The target was a DUF5619 domain-containing protein from Archaeoglobales: MEVEVKIKDYEIDFEKATSLANSIASNFGEAMLLSWCDYKRGVRNPDVECCGENSWEIYAKNRGGNLKIKINEDYAFMFRIQ

The starting binder was an antibody Fv: VH: QVQLQQSGAELVKPGASVKLSCKASGYTFLLYEMYWVKQRPGQGLEWIGEIVPLNGITNFNEKFKSKATLTVDKSSSTAYMQLSSLTSEDSAVYYCTRDVWSAYWGQGTLVTVSA VL: DIQMTQSPASLSVSVGETVTITCRASENIDYFVAWYQQKQGKSPQLLVYAASKLADGVPSRFSGSGSGTQYSLKINSLQSEDFGSYYCQHISRDAITFGGGTKLEIK

Structure prediction before any mutation:
Amino acid sequence: MEVEVKIKDYEIDFEKATSLANSIASNFGEAMLLSWCDYKRGVRNPDVECCGENSWEIYAKNRGGNLKIKINEDYAFMFRIQ
Amino acid sequence: QVQLQQSGAELVKPGASVKLSCKASGYTFLLYEMYWVKQRPGQGLEWIGEIVPLNGITNFNEKFKSKATLTVDKSSSTAYMQLSSLTSEDSAVYYCTRDVWSAYWGQGTLVTVSA
Amino acid sequence: DIQMTQSPASLSVSVGETVTITCRASENIDYFVAWYQQKQGKSPQLLVYAASKLADGVPSRFSGSGSGTQYSLKINSLQSEDFGSYYCQHISRDAITFGGGTKLEIK
Repeated sequence: MEVEVKIKDYEIDFEKATSLANSIASNFGEAMLLSWCDYKRGVRNPDVECCGENSWEIYAKNRGGNLKIKINEDYAFMFRIQ
Repeated sequence: QVQLQQSGAELVKPGASVKLSCKASGYTFLLYEMYWVKQRPGQGLEWIGEIVPLNGITNFNEKFKSKATLTVDKSSSTAYMQLSSLTSEDSAVYYCTRDVWSAYWGQGTLVTVSA
Repeated sequence: DIQMTQSPASLSVSVGETVTITCRASENIDYFVAWYQQKQGKSPQLLVYAASKLADGVPSRFSGSGSGTQYSLKINSLQSEDFGSYYCQHISRDAITFGGGTKLEIK
């Protein structure tokens, strides 16, 4: 499942984007944040590039991640809804 | 710089409870999972569980589900682990660590359970 | 649960030797394997993550490799500061699993 959020006329930072993503994810159940990517700064968790593109996303899927939330083209978050 | 400062050593009696703390600094506390690890004297590492500070959701090693309770205090960037119904098997060093492949570990808290 | 069988349990070796430590999983696993070093009385320290990536500040004499069910940590030209215990780690959906450890002692 994937949710895409487009925010117009407001510059959201990563901390606020994290809070927004959590609020959205919580509507689907108990939402465990597994991984994320900050595309603006080029930072991710986990910070893994050994195994090709989007290793942070592959990590989350390995841990049962089933919800991706994208905020603009700047931030993405992987949750496990349980 | 990332630091995890754990609470001091505990000497406790069987049947009691203890609450250990792990104060985080140098990073955005809400964005990273906190893990707890047990190590008995002369033994290996054993994962207890994890907590997501963002919303307090936990996941436990089945062995520890009835032994450990994990919480966080967002305002102080502090993670807590409570151990209940202590026995001699709970005598160990307990570590907090940040993230899945963590370069950042607390210094450990020694818990000694003695009659 | 995935079991991680680490071998050998202990080694007695001299400075300058090359050491290989292995970790075998009970089923095929992904590259989500890490290796930690722990010196007596200290916290564990990350050496290798994602099976083969060196953590920051780790000397190049350390290397990780493996796939499927078998993963290895290699230490070339052992130094006196390398003695201690070593642990593999795997992360799955619901569990974090450590190997039983390898104690590396000076001969």

Numbering is sequential along each chain. Binder residues are labelled heavy or light, and unlabelled residues belong to the target. The site combined nonpolar surfaces, including F14, M32, W36 and Y59, with polar N22, N45 and N62 and positively charged R63 and R80. All structures and changes in binding described here were predicted, not measured.

## Design 1: light 32

Light F32→H replaced a ring that lay against I58, Y59 and N62. Predicted binding trailed that of the running best, the starting Fv. Histidine hydrogen-bonded to N62 but left I58 and Y59, suggesting that a polar bond could not repay the lost hydrophobic contact.

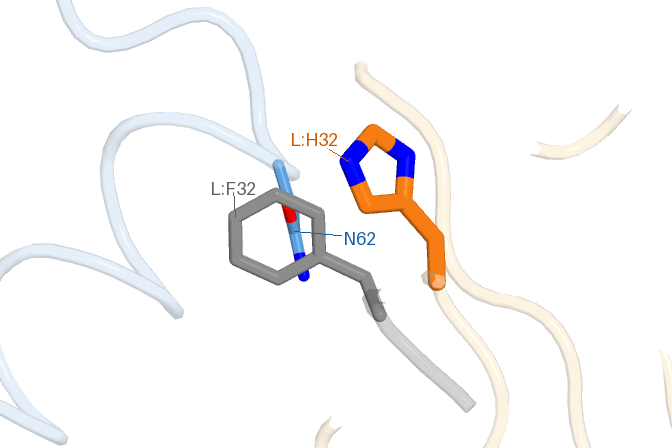
Light F32→H beside N62, with the old side chain gray, the new one orange and target residues blue. Only one of the repeated predictions is pictured each time, with dashes for its possible hydrogen bonds; the text goes by what most predictions agree on, which may be fewer bonds.

## Design 2: three loops

In heavy T28→D + heavy Y32→W + heavy V100→L + light F32→A, the threonine had lacked a steady partner. The tyrosine had touched W36 and N45, the valine Y59, and the phenylalanine I58, Y59 and N62. The computed verdict was strongly detrimental. The complex could not be modelled reliably, so contacts offered no explanation.

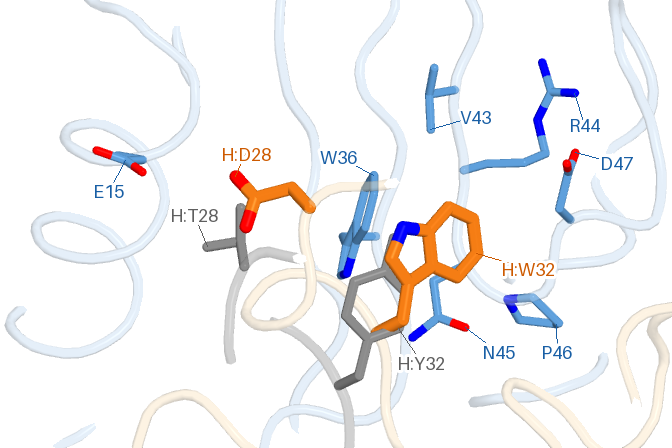
Heavy Y32→W + heavy T28→D, shown with E15, W36 and N45.

## Design 3: heavy 31

Heavy L31→Y enlarged a residue that touched F14, T18 and W36 and hydrogen-bonded to W36 through its backbone. The replacement pushed predicted binding essentially nowhere and was not kept. Tyrosine made the same contacts, so the extra bulk seemed tolerated but unrewarded.

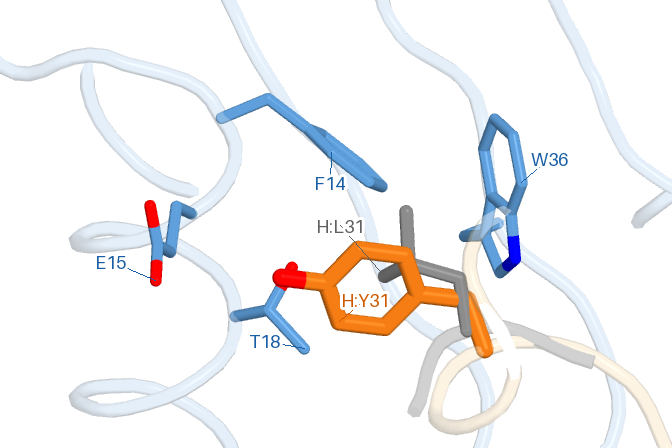
Heavy L31→Y with F14, E15, T18 and W36.

## Design 4: CDR-H1, H2 and L3

Next came heavy T28→F + heavy Y32→F + heavy L54→M + light S92→T. Heavy T28 had no stable contact, heavy Y32 met W36 and N45, heavy L54 met T18, N22 and L33, and the light S92 backbone bonded to R63.

Once these replacements were made, the modelled interaction was severely undermined. Heavy F28 reached E15 and light T92 kept the backbone bond, but heavy F32 lost W36 and heavy M54 retained only N22. Thinner packing at those last two positions was a plausible cause.

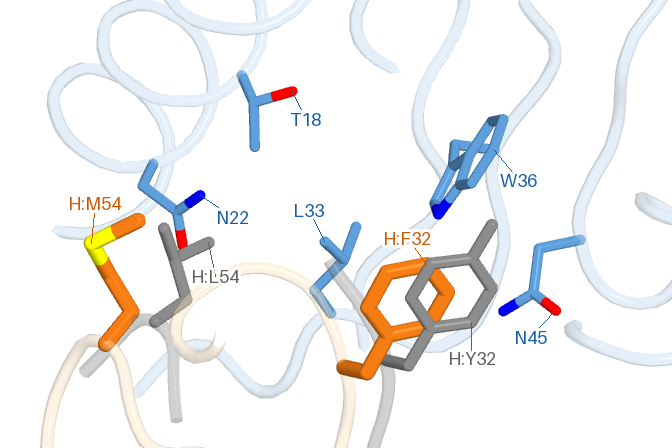
Heavy L54→M + heavy Y32→F with T18, N22, L33, W36 and N45.

## Design 5: three branched side chains

Heavy V52→S + heavy I57→V + light I91→L changed a valine touching M32, an isoleucine touching E30 and M32, and an isoleucine that met R63 and bonded through its backbone to N62. Predicted binding was judged better, and this design became the running best.

Heavy V57 added A31 to its contacts and heavy E33 met M32, while heavy S52 and light L91 only grazed the target. Light R93 no longer sat close to the like charge of R80, although light D94 lost its salt bridge there. Smaller side chains may have fitted better around M32, but no replacement was tested alone.

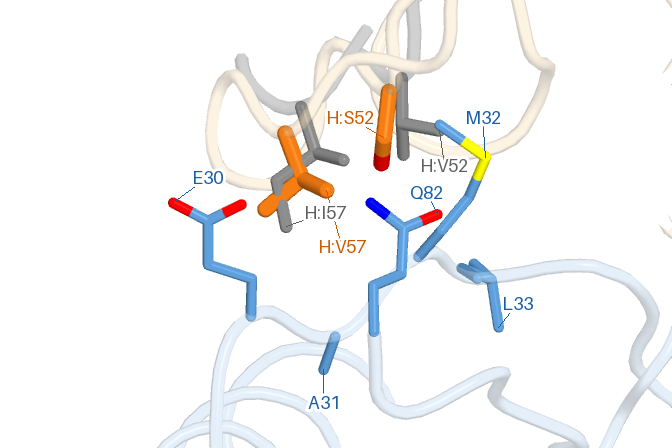
Heavy I57→V + heavy V52→S with E30, A31, M32 and L33.

## Design 6: light 93

Light R93→G removed the side chain from a residue that rested on R63 and G64 and made backbone hydrogen bonds to N62 and R80. Predicted binding surpassed that of the running best, and the replacement was carried forward.

The glycine backbone bonded to N62 and R63. Light D94 regained its R80 salt bridge and made a backbone bond to R63 as light S92 lost one, and light I96 met R63. Removing a bulky positive group beside two target arginines probably let the loop settle more favorably.

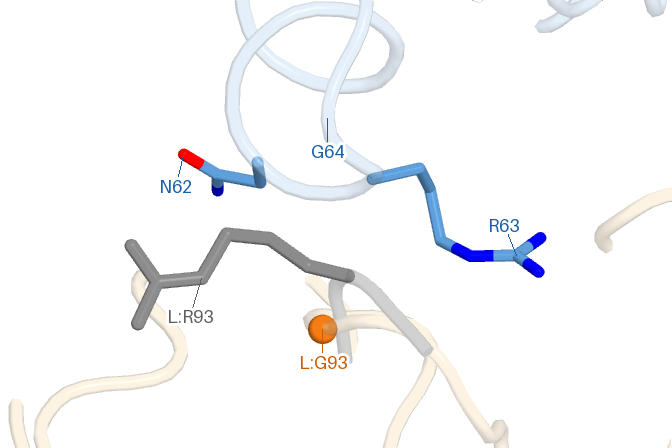
Light R93→G with N62, R63 and G64.

## Design 7: the heavy loops

Heavy Y32→F + heavy Y35→Q + heavy L54→K + heavy V100→I altered one tyrosine against W36 and N45 and another skimming Y59 and R63. The leucine had covered T18, N22 and L33, and the valine P46 and Y59. The prediction was a heavily detrimental change.

Heavy F32 and heavy L31 both lost W36, heavy Q35 found no steady partner, and heavy I100 kept the valine's contacts. Heavy K54 lay against S19 and N22, while heavy N55 lost its N22 hydrogen bond. Disruption around both W36 and N22 likely contributed.

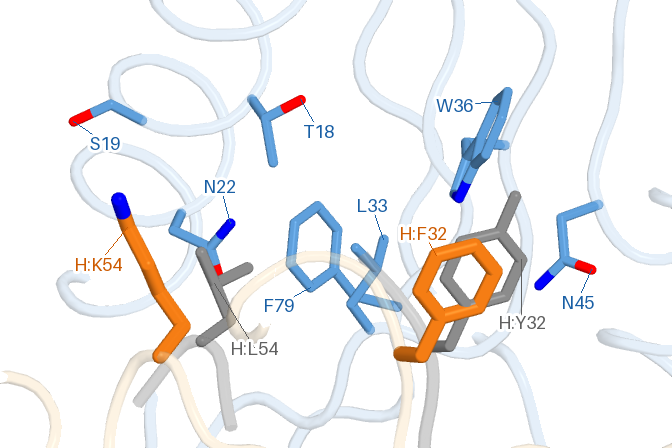
Heavy L54→K + heavy Y32→F with S19, N22, W36 and N45.

## Design 8: CDR-H1, L1 and L3

In heavy E33→Q + light Y31→F + light G93→R, the glutamate had only brushed M32 and L33, and the tyrosine I58. The glycine backbone had bonded to N62 and R63. With the replacements made, the predicted interaction was roughly preserved, and the running best stood.

The returning arginine cost light D94 its salt bridge. However, heavy Q33 met M32 and bonded to the L33 backbone, and light F31 reached C50 and C51. These gains may have offset that cost.

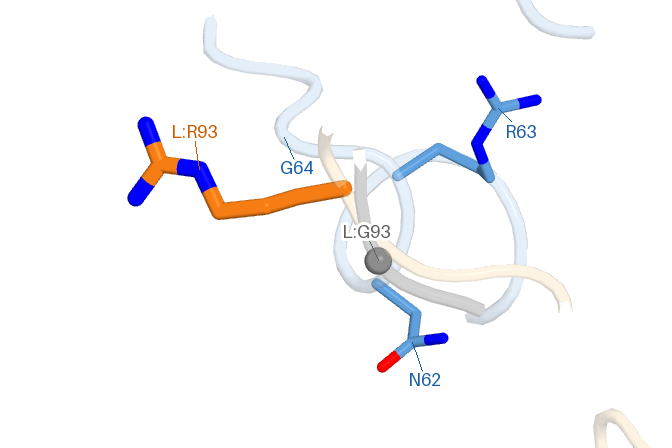
Light G93→R with N62, R63 and G64.

## Design 9: across the site

Heavy Y32→W + heavy N59→V + light L91→V + light D94→S changed the tyrosine on W36 and N45, an asparagine on M32, a leucine loosely near Y59 and R63, and the aspartate bonded to R63 and R80. Against the running best, predicted binding was judged far worse.

Light V91 engaged N62 and R63, but heavy W32 missed W36, and heavy V59 and light S94 made only glancing contacts. Losing the W36 contact, some M32 packing and the R80 salt bridge together probably outweighed new bonds to R63.

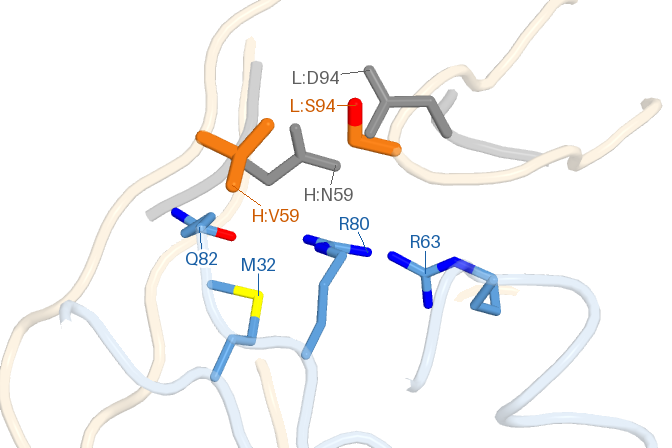
Heavy N59→V + light D94→S with M32, R63, R80 and Q82.

## Design 10: light 32 revisited

Light F32→A removed the ring, which by then rested on I58 and Y59. This pushed predicted binding downward. Alanine touched only N62, and light D94 lost its salt bridge, although others formed elsewhere. As with histidine, the likely problem was the missing hydrophobic ring against the target helix.

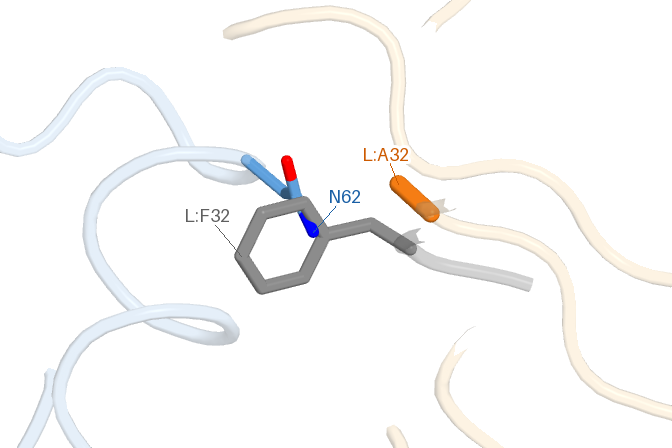
Light F32→A beside N62.

## Design 11: CDR-H1, H3 and L3

Before heavy E33→Q + heavy V100→P + light L91→I + light G93→R, the glutamate had grazed M32 and L33, and the leucine Y59 and R63. The valine had contacted P46 and Y59, and the glycine N62 and R63. Predicted binding resembled that of the running best, which was retained.

Heavy Q33 met M32, heavy P100 added N45, and light I91 engaged N62 and R63, but light D94 lost its salt bridge. As in design 8, added contacts may have balanced the arginine's return.

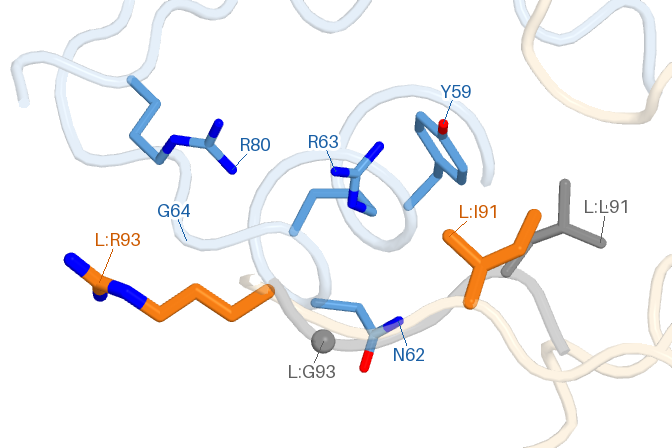
Light G93→R + light L91→I with Y59, N62, R63 and R80.

## Design 12: CDR-H2, L2 and L3

Heavy T58→P + light A50→D + light S92→L + light D94→G replaced a threonine whose backbone bonded to Q82, an alanine on V48, a serine skimming N62 and R63, and the aspartate bonded to R63 and R80. The computed verdict was sharply detrimental.

Light L92 met N62, but the proline and glycine lost their predecessors' bonds, and heavy L31 lost its packing against W36. Light D50 set a charge against nonpolar V48, which probably added a desolvation cost.

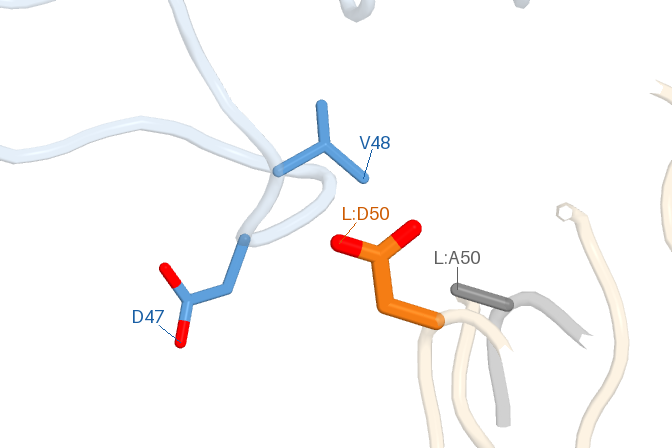
Light A50→D with D47 and V48.

## Design 13: four loops

Heavy L31→Y + heavy E50→Q + light F32→H + light G93→W changed the leucine on F14, T18 and W36 and a glutamate that touched M32 and paired with R63. The phenylalanine had met I58 and Y59, and the glycine N62 and R63. Together they drove predicted binding steeply downward.

Heavy Y31 again kept its contacts, and light H32 again left I58 and Y59. Heavy Q50 reduced a salt bridge to a hydrogen bond, and light W93 lay on R63 and G64 while light D94 lost R80. The missing charge pairs plausibly compounded the histidine's penalty.

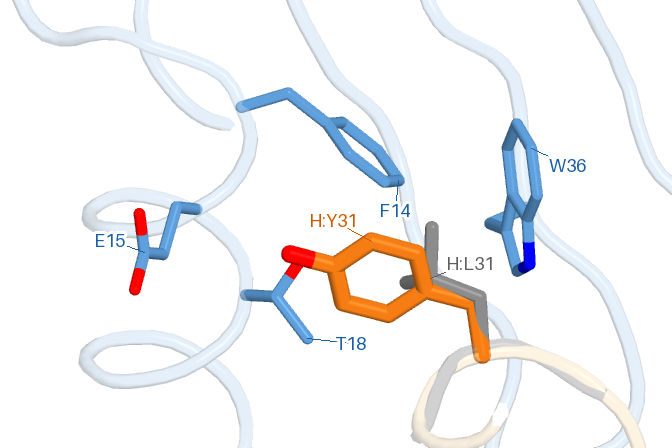
Heavy L31→Y with F14, E15, T18 and W36.

## Design 14: loops and framework

In heavy T28→S + heavy V100→L + light Y49→N + light I96→Y, neither the threonine nor the framework tyrosine had held a steady contact. The valine had touched P46 and Y59, and the isoleucine R63. Once these were replaced, the modelled interaction was weakened.

Heavy S28 and light N49 stayed largely unengaged, and light Y96 hydrogen-bonded to R63. Heavy L100 left P46 and Y59 for R63, which lost its bonds to the light G93 and light D94 backbones. The larger side chains may have crowded that arginine.

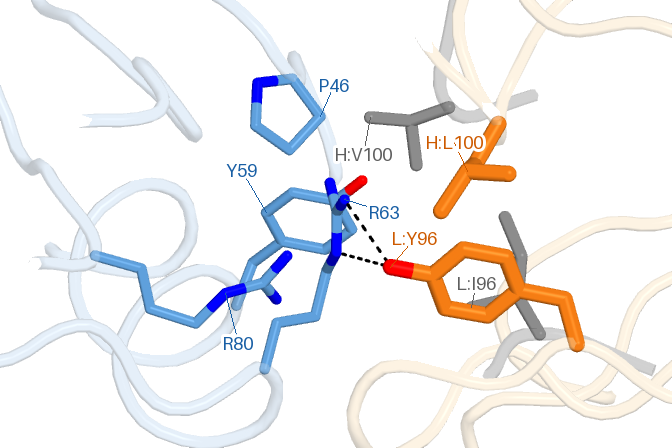
Heavy V100→L + light I96→Y with P46, Y59, R63 and R80.

## Design 15: CDR-H1, H3, L2 and L3

Heavy E33→L + heavy V100→A + light K53→N + light S92→Y changed the valine on P46 and Y59 and three loosely engaged residues: the glutamate near M32 and L33, the lysine near E49 and C50, and the serine near N62 and R63. Predicted binding was judged better, making this the running best.

Heavy L33 settled against M32 and light Y92 against N62, while heavy A100 kept the valine's partners and light N53 stayed peripheral. Heavy E50 took over the R80 salt bridge from light D94, heavy Y35 bonded to R63, and heavy D99 to Y59, though light F32 lost I58. Filling loose positions probably helped, but the individual contributions were not separated.

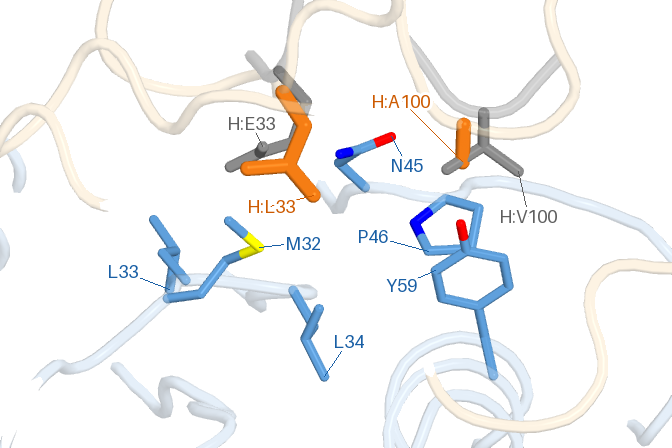
Heavy V100→A + heavy E33→L with M32, L33, P46 and Y59.

## What the predictions favored

Design 15 was the best overall, with predicted binding far better than at the start: VH: QVQLQQSGAELVKPGASVKLSCKASGYTFLLYLMYWVKQRPGQGLEWIGEISPLNGVTNFNEKFKSKATLTVDKSSSTAYMQLSSLTSEDSAVYYCTRDAWSAYWGQGTLVTVSA VL: DIQMTQSPASLSVSVGETVTITCRASENIDYFVAWYQQKQGKSPQLLVYAASNLADGVPSRFSGSGSGTQYSLKINSLQSEDFGSYYCQHLYGDAITFGGGTKLEIK

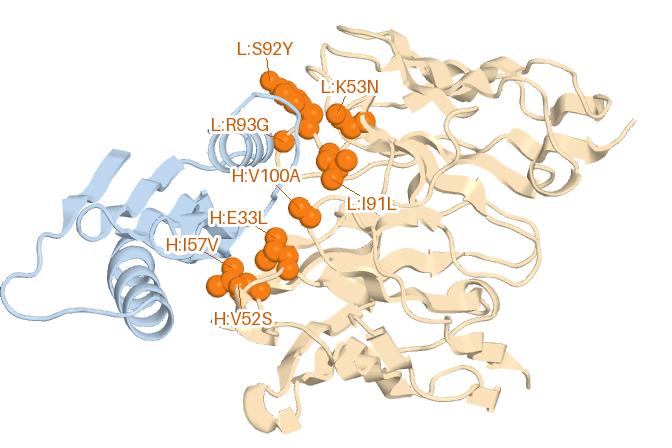
The final complex, with the target pale blue, the binder pale orange and side chains that differ from the start as orange spheres.

It carried heavy E33→L + heavy V52→S + heavy I57→V + heavy V100→A + light K53→N + light I91→L + light S92→Y + light R93→G.

The clearest preferences, each isolated by single replacements, were phenylalanine at light 32 against Y59 and glycine over arginine at light 93, whose backbone bonded to N62 and R63. At heavy 31, leucine and tyrosine served about equally against F14 and W36.

Combined replacements gave less certain support for tyrosine at heavy 32 against W36 and N45, leucine at heavy 54 against T18 and L33, nonpolar heavy 33 and 57 around M32, and a compact heavy 100 by P46 and Y59. Heavy N55 supplied a hydrogen bond to N22, and acidic heavy E50 paired with both R63 and R80.

The predictions thus favored snug nonpolar contacts, with acidic and backbone partners for the target's arginines. They disfavored histidine or alanine at light 32 and, more tentatively, giving up contact with W36, placing a charge against V48 or crowding R63.